User: How does this nanobody sit on its target, a methyltransferase type 11 domain-containing protein?

Target: MQYDHVDYCQRVDQLGNFATASASLIYACHVLEHFSRWDYTKVLKEWHRVLEPGGVLRLSVPDFAACAKLYYEEGLQSGLTGLVGLVVGGQRDQYDFHGMIFDEQILTGSLLEVGFTSVRPWDWRHVEHGQIDDYSQAYLPHMDKEHGLLMSLNLEATA

Starting nanobody: QVQLVESGGGLVQAGGSLRLSCAASGYVDGILAMGWFRQAPGKEREGVAAMWVVMPVLLYADSVKGRFTISRDKGKNTVYLQMDSLKPEDTATYYCAADVYDPNDELYDHWGQGTQVTVSS

Here is the predicted structure of the unmutated complex.
Amino acid sequence: MQYDHVDYCQRVDQLGNFATASASLIYACHVLEHFSRWDYTKVLKEWHRVLEPGGVLRLSVPDFAACAKLYYEEGLQSGLTGLVGLVVGGQRDQYDFHGMIFDEQILTGSLLEVGFTSVRPWDWRHVEHGQIDDYSQAYLPHMDKEHGLLMSLNLEATA
Amino acid sequence: QVQLVESGGGLVQAGGSLRLSCAASGYVDGILAMGWFRQAPGKEREGVAAMWVVMPVLLYADSVKGRFTISRDKGKNTVYLQMDSLKPEDTATYYCAADVYDPNDELYDHWGQGTQVTVSS
Repeated sequence: MQYDHVDYCQRVDQLGNFATASASLIYACHVLEHFSRWDYTKVLKEWHRVLEPGGVLRLSVPDFAACAKLYYEEGLQSGLTGLVGLVVGGQRDQYDFHGMIFDEQILTGSLLEVGFTSVRPWDWRHVEHGQIDDYSQAYLPHMDKEHGLLMSLNLEATA
Repeated sequence: QVQLVESGGGLVQAGGSLRLSCAASGYVDGILAMGWFRQAPGKEREGVAAMWVVMPVLLYADSVKGRFTISRDKGKNTVYLQMDSLKPEDTATYYCAADVYDPNDELYDHWGQGTQVTVSS
């Protein structure tokens, strides 16, 4: 249940001394969409609280605008094939469900409402952890990073 | 009870890399988050990097962001600290720590014994 995830997130403000020492970067790749549309802003508030002033929250989530673009451009040929997991999760266990869908406007608006500033895109090619392949580099067709469409919305913001 | 065992420390030249491991055993179902702290002689202990175990939310201190990466084995209670572009100022004893909920829903922390990392110029 997504409520179990919210309960854990509401309790994880105290990783020993680290929670009290302030983080300068929080990176969450394909995490936020697992919270319900009613709870994800609470998670953002906790991340804002844990970050030091001037610290950065770096996010990657499935990009609904990219899903819609691909669906429209493929027409009826592919239908929802390949898009279901991006929208609702893989659903292979109780934690693999999506509770929220994001586009740039919703995510930006939510970040600003919580108290973040300087909301901006980030490019996996230009960050230090970008040499490690993860879902922030999820393209369709699969692995086609040169000609494919990036299916992740990559935004970061300052606390 | 939770037990944490660190490994992977050692001596490395500046610019090199090391990978630390922290294996958790015992009562692992209550582990909420795991992370790395370090302490150099004559300095206060400082947080380095941490992650939530249920979901991969990663936290980094300013001094190591961009050079260190925390990660976790799928299906295991082992976290790693990949340390790249090491500098002499990274020399310290590195400690693994975990925040744990016990069966009575009380939060406590647990610490490993530490592993030495020495970066030579």

Advisor: Numbering sequentially along each chain, the binder's CDR2 and adjoining framework pair backbones with the target strand at Ser24, Leu25 and Tyr27. Binder Trp52, Val57 and Leu59 cover hydrophobic target residues, including Val12, Phe18, Ile26 and Trp47, while CDR1 and CDR3 reach target Arg11. All structures and binding outcomes here are computed predictions, not measurements.

User: Binder Met55 touches target His5, Val31 and Phe35. Is Met55Pro harmful or helpful?

Advisor: Very harmful, by prediction. No reliable pose emerges, perhaps because this version of CDR2 needs methionine's reach or flexibility.

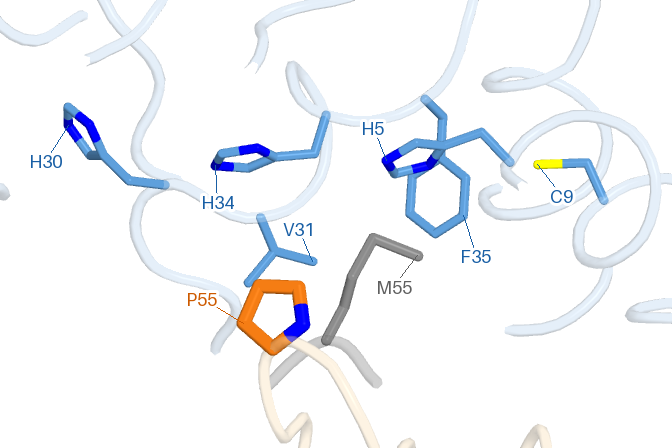
Met55Pro near target His5, Val31 and Phe35, with the old side chain gray, the new orange and target residues blue. Only one of the repeated predictions is pictured each time, with dashes for its possible hydrogen bonds; some don't hold up in repeat predictions, and the text doesn't count them.

User: Binder Tyr108 makes no stable contact. Which binds more tightly, Tyr108Phe or the parent sequence?

Advisor: The parent sequence, by a wide predicted margin. The variant has no dependable pose, which the contacts don't explain.

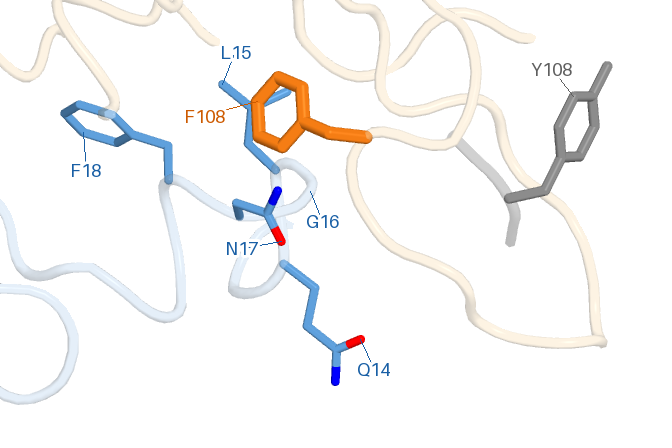
Tyr108Phe, overlaid on the parent pose, near target Asn17 and Phe18.

User: Binder Leu32 touches target Tyr8 and Arg11, Pro56 touches Val31, and Leu58 pairs with Tyr27. Do Leu32Phe, Pro56Lys and Leu58Arg leave affinity intact?

Advisor: No, predicted affinity drops sharply, and the pose is uncertain. Positive charges may suit this strand poorly, but no mutation is isolated.

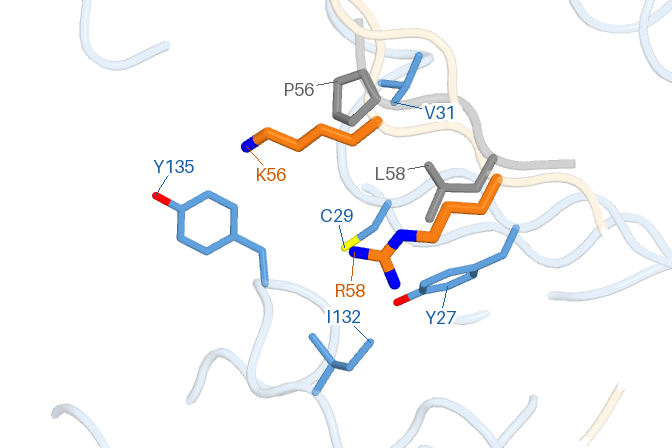
Pro56Lys and Leu58Arg near target Tyr27, Cys29 and Val31.

User: Binder Asp99 touches target Leu15, and Tyr101 touches Arg11. Does combining Leu32Tyr, Met55Pro, Asp99Leu and Tyr101Arg tighten the grip?

Advisor: Seemingly not; the modelled grip loosens greatly, with no settled pose. Met55Pro could suffice, as it does alone in this parent sequence.

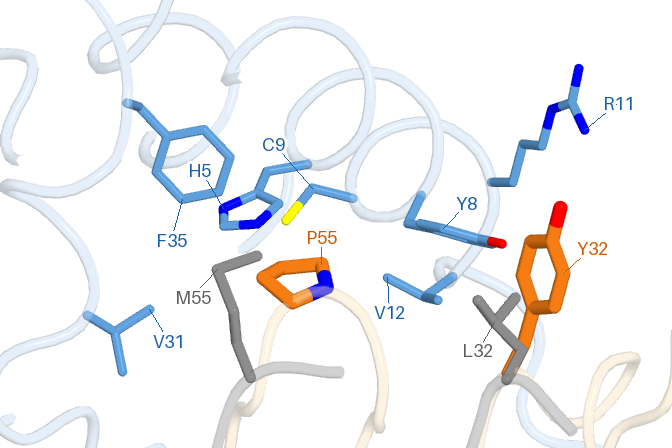
Met55Pro and Leu32Tyr, overlaid on the parent pose, near target Tyr8, Arg11 and Val31.

User: Binder Val57 touches target Val31 and Trp47, Leu107 touches Gln14, and Tyr108 has no stable partner. Would you keep Val57Phe, Leu107Lys and Tyr108Phe?

Advisor: Keep them; predicted binding improves, making this the parent sequence. The pose shifts, and Phe57 reaches target Val12, Leu15, Ile26, Ala28, Val31 and Trp47. Binder Lys107 hydrogen-bonds to target Gln14's backbone, Phe108 meets Asn17, and Pro56 pairs with Cys29. Filling the hydrophobic pocket plausibly helps, though the mutations share the credit.

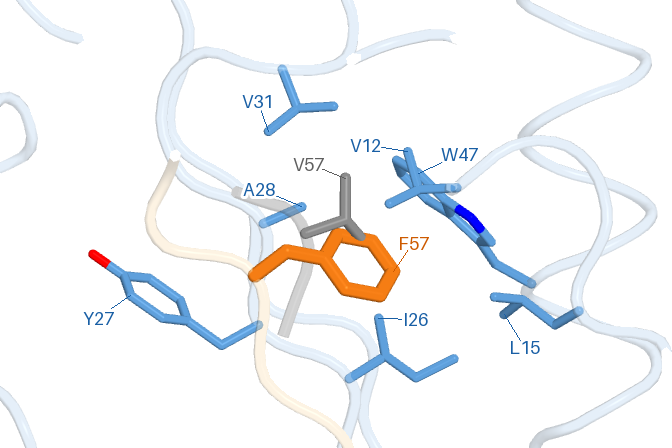
Val57Phe among target Val12, Leu15, Ile26 and Trp47.

User: Binder Asp29 has no stable contact, Val54 touches target Tyr8, Asp99 forms a salt bridge with Arg11, and Lys107 meets Arg11 and Gln14. Does a variant with Asp29Leu, Val54Asp, Asp99Leu and Lys107Leu at least match the parent sequence?

Advisor: No, it is predicted to fall far short, without a trustworthy pose. Polar contacts are removed, but the cause is unresolved.

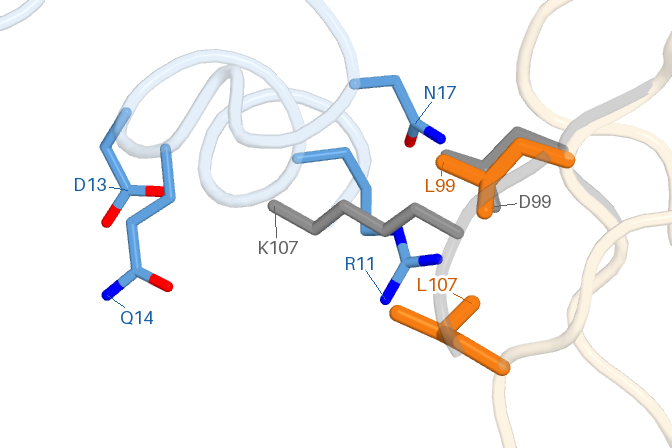
Lys107Leu and Asp99Leu, overlaid on the parent pose, near target Arg11 and Gln14.

User: Binder Trp52 touches target Val12 and Leu15, Met55 touches Val31, and Leu59 touches Phe18, Ala23 and Ile26. Do Trp52Gln, Met55Trp and Leu59Met harm or help?

Advisor: They are predicted to do great harm, leaving no clear pose. Trading tryptophan for polar glutamine over a hydrophobic surface is one suspect.

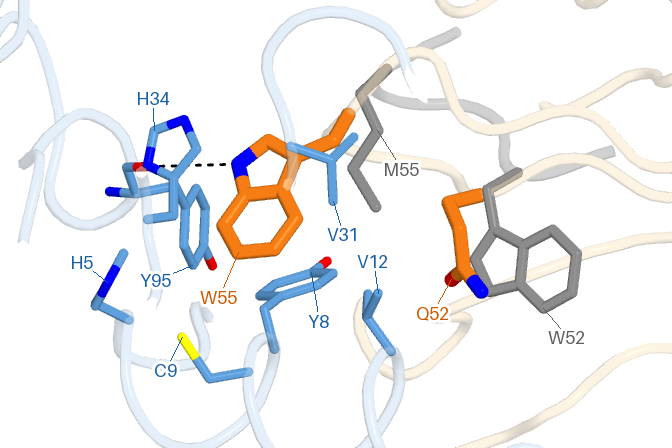
Met55Trp and Trp52Gln near target Cys9, Val12 and Val31.

User: Binder Phe57 fills the pocket by target Ile26 and Trp47. Which binds better, Phe57Tyr or the parent sequence?

Advisor: The prediction strongly favors the parent sequence, and the variant finds no reliable pose. The pocket probably lacks room or a hydrogen-bond partner for the hydroxyl.

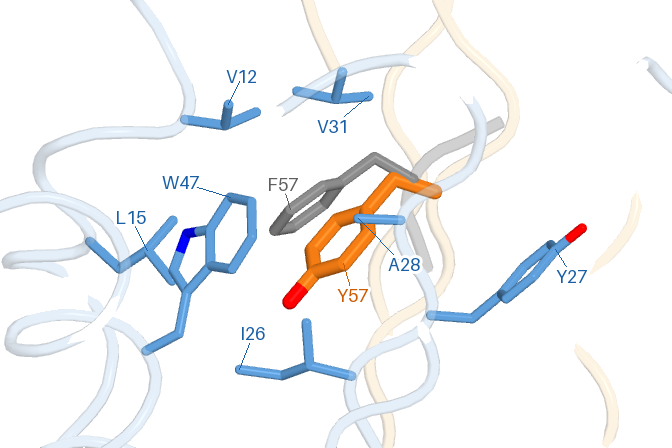
Phe57Tyr, overlaid on the parent pose, near target Ile26, Ala28 and Trp47.

User: Binder Met55 touches target Val31, and Asp105 grazes Arg11. Does affinity survive Met55Leu, Phe57Tyr, Asp105Thr and Lys107Leu?

Advisor: No, computed affinity falls steeply and the pose is unresolved. Phe57Tyr may account for that, obscuring the others' effects.

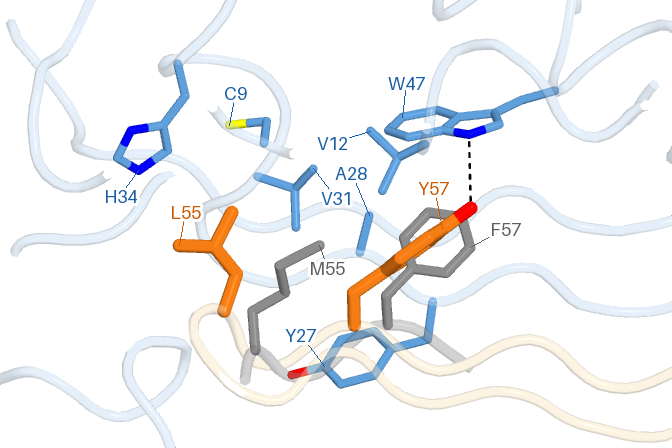
Phe57Tyr and Met55Leu near target Val12, Val31 and Trp47.

User: With binder Met55 touching just target Val31, does Met55Pro hold on more tightly?

Advisor: Seemingly yes; predicted binding improves, and this becomes the parent sequence. Pro55 nestles against target Cys9, His30 and Val31. In the shifted pose methionine has already lost target Phe35, so a compact, rigid ring may now fit better. The same mutation can fare differently in another background.

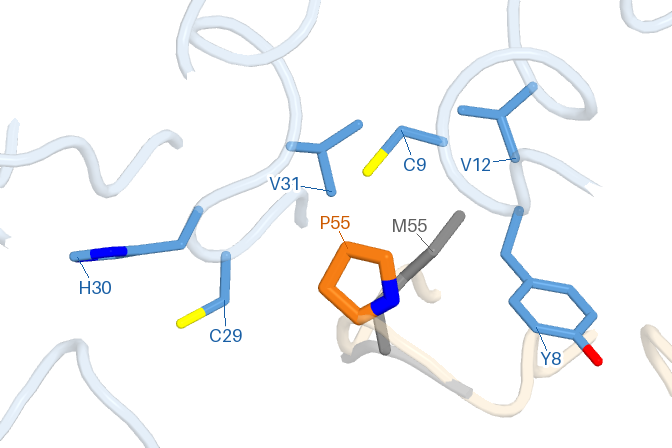
Met55Pro beside target Cys9, His30 and Val31.

User: Binder Val54 grazes target Tyr8, Phe57 fills its pocket, and Asp99 and Lys107 form salt bridges with Arg11 and Asp13, respectively. Keep or drop Val54Tyr, Phe57Tyr, Asp99Leu and Lys107Leu?

Advisor: Drop them; predicted binding suffers badly, with no credible pose. The hydroxyl at 57 is again a likely contributor.

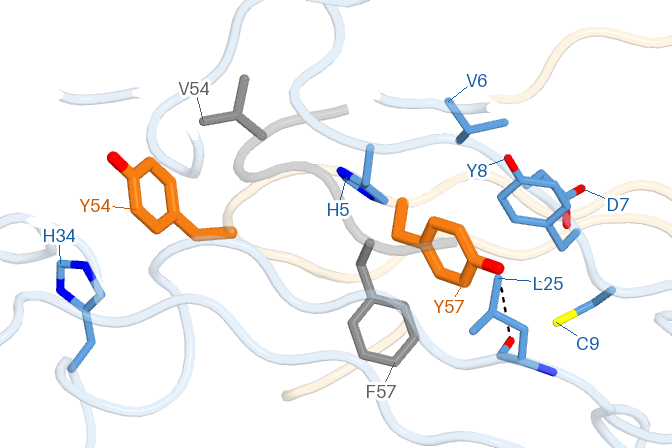
Phe57Tyr and Val54Tyr, with target Val6, Tyr8 and Leu25.

User: Binder Leu32 touches target Val6, Tyr8 and Arg11, and Phe108 touches Asn17 and Phe18. Does a variant with Leu32Val, Phe57Leu, Asp99Ile and Phe108Leu equal the parent sequence?

Advisor: No, it is predicted to be far weaker and has no firm pose. Smaller side chains may leave gaps, though none is tested alone.

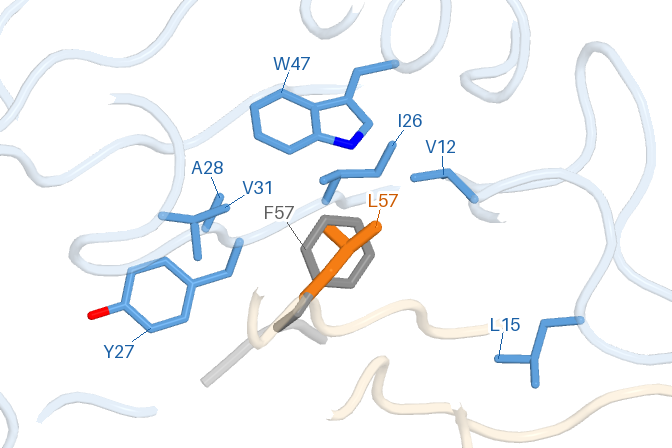
Phe57Leu among target Val12, Ile26 and Trp47.

User: Binder Val54 grazes target Tyr8, Pro56 touches Cys29 and Asp134, Leu58 touches Tyr27 and His129, and Asp105 forms a salt bridge with Arg11. Are Val54Met, Pro56Glu, Leu58Val and Asp105Arg harmful or helpful?

Advisor: Very harmful in the prediction. Backbone pairing persists, but Glu56 sits near negative target Asp134, Val58 loses the side-chain packing, and Arg105 loses the salt bridge. Repulsion and lost packing probably add up.

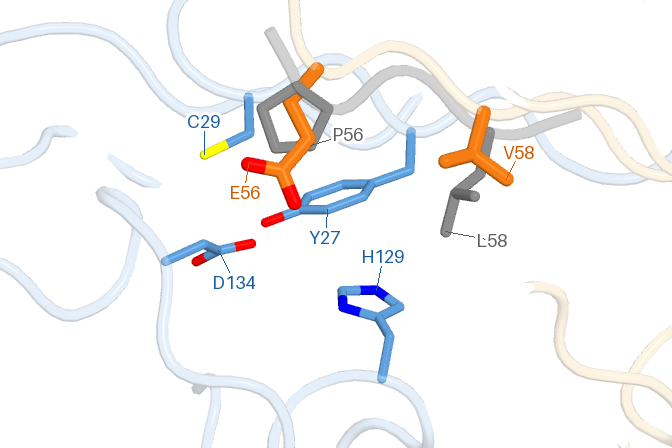
Pro56Glu and Leu58Val near target Tyr27, His129 and Asp134.

User: Binder Pro55 rests against target Cys9, His30 and Val31. Which is tighter, Pro55Ser or the parent sequence?

Advisor: The parent sequence is predicted to be far tighter. Ser55 only brushes target Cys29, and other binder contacts disappear, suggesting that proline both fills space and braces the loop.

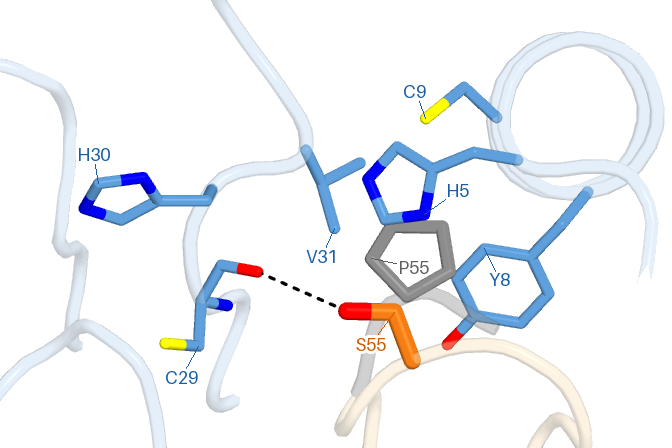
Pro55Ser near target Cys29, His30 and Val31.

User: Binder Leu32, Phe57 and Asp105 retain their contacts around target Tyr8, Trp47 and Arg11, respectively. Do Leu32Phe, Phe57Tyr and Asp105Gly preserve affinity?

Advisor: No, expected affinity plunges and no convincing pose appears, as in every variant so far with Tyr57.

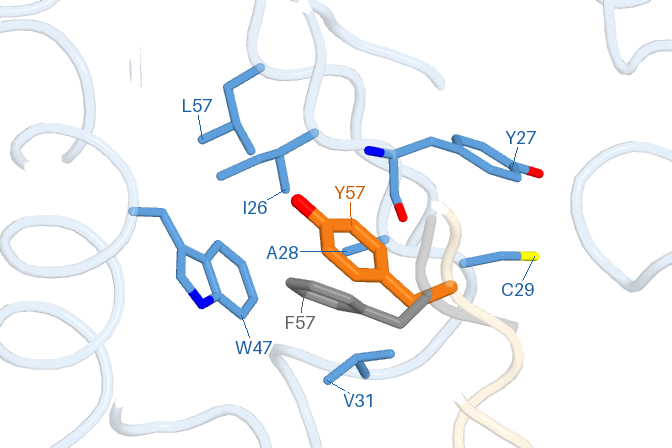
Phe57Tyr, overlaid on the parent pose, near target Ile26, Val31 and Trp47.

User: Binder Pro56 pairs with target Cys29 and touches Asp134. Does Pro56Leu grip more tightly?

Advisor: Seemingly yes, with a large predicted gain, so it joins the parent sequence. Leu56 keeps the backbone bond and the Asp134 contact while reaching target Tyr27 and Ile132. Its longer nonpolar side chain probably buries surface that proline cannot.

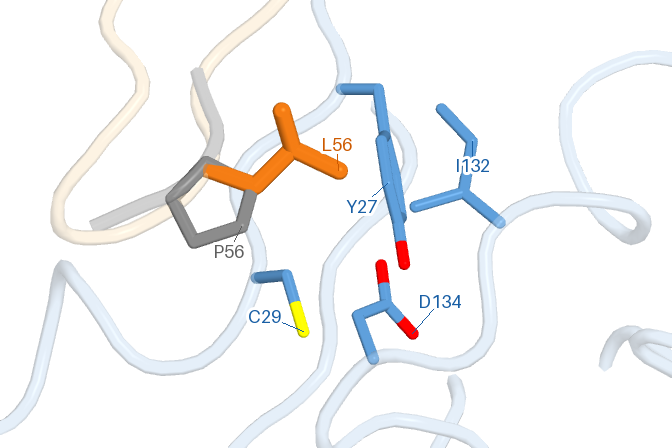
Pro56Leu beside target Tyr27, Cys29, Ile132 and Asp134.

User: Binder Val54 touches target Val6, Glu106 grazes Arg11, and Asp99 and Lys107 hold their salt bridges to Arg11 and Asp13. Would you keep Val54Asp, Asp99Leu, Glu106Gly and Lys107Leu?

Advisor: Keep them; predicted binding improves, giving a new parent sequence. Asp54 brushes target Gln10, Leu99 has no stable partner, Leu107 touches Gly16, and binder Phe108's backbone bond to Asn17 appears. Both salt bridges are evidently dispensable here. Glycine may let CDR3 resettle, but the contacts don't clearly explain the gain.

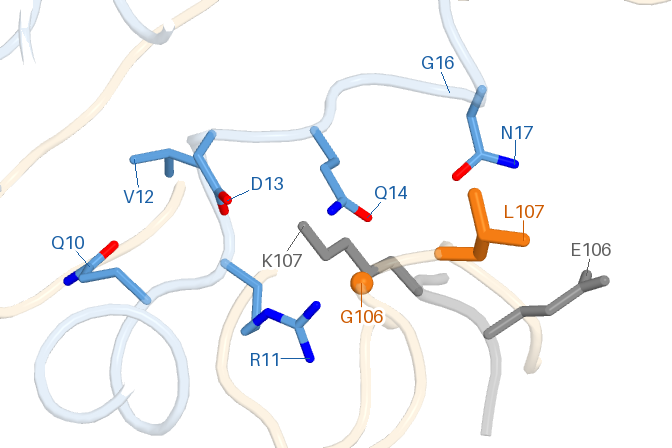
Lys107Leu and Glu106Gly near target Arg11, Gln14, Gly16 and Asn17.

User: Binder Ala50 touches target Phe18. Does Ala50Arg at least match the parent sequence?

Advisor: No, predicted binding is far weaker. Arg50 still touches target Phe18, but binder Phe108 loses that contact and Trp52 loses Leu15. The long, charged side chain probably crowds this hydrophobic patch.

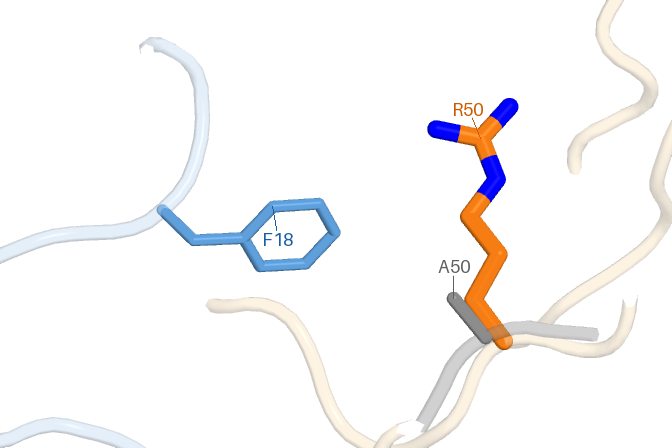
Ala50Arg beside target Phe18.

User: Which design comes out best, and what does this target want?

Advisor: The last parent sequence has a confident modelled interface and is predicted to bind far better than the start. It carries Val54Asp, Met55Pro, Pro56Leu, Val57Phe, Asp99Leu, Glu106Gly and Tyr108Phe.

Final nanobody: QVQLVESGGGLVQAGGSLRLSCAASGYVDGILAMGWFRQAPGKEREGVAAMWVDPLFLLYADSVKGRFTISRDKGKNTVYLQMDSLKPEDTATYYCAALVYDPNDGLFDHWGQGTQVTVSS

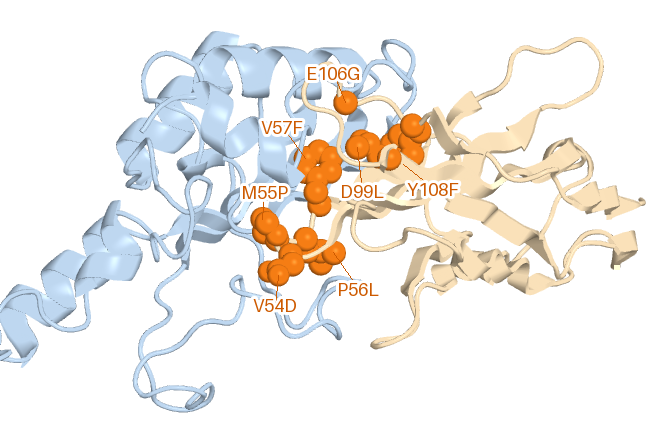
The final complex, with the target pale blue, the binder pale orange and changed side chains as orange spheres.

The predictions favor a binder that pairs backbones along target Ser22 to Cys29 and covers the neighboring hydrophobic surface. They favor phenylalanine at binder 57 in the Trp47 pocket, leucine at 56 against target Tyr27 and Ile132, and, in this pose, proline at 55 against His30 and Val31. Binder Trp52, Leu58, Leu59 and Phe108 complete the packing, with a small residue at 50 beside target Phe18. They argue against tyrosine at 57, serine at 55, arginine at 50 and, less certainly, charges at 56 or 58.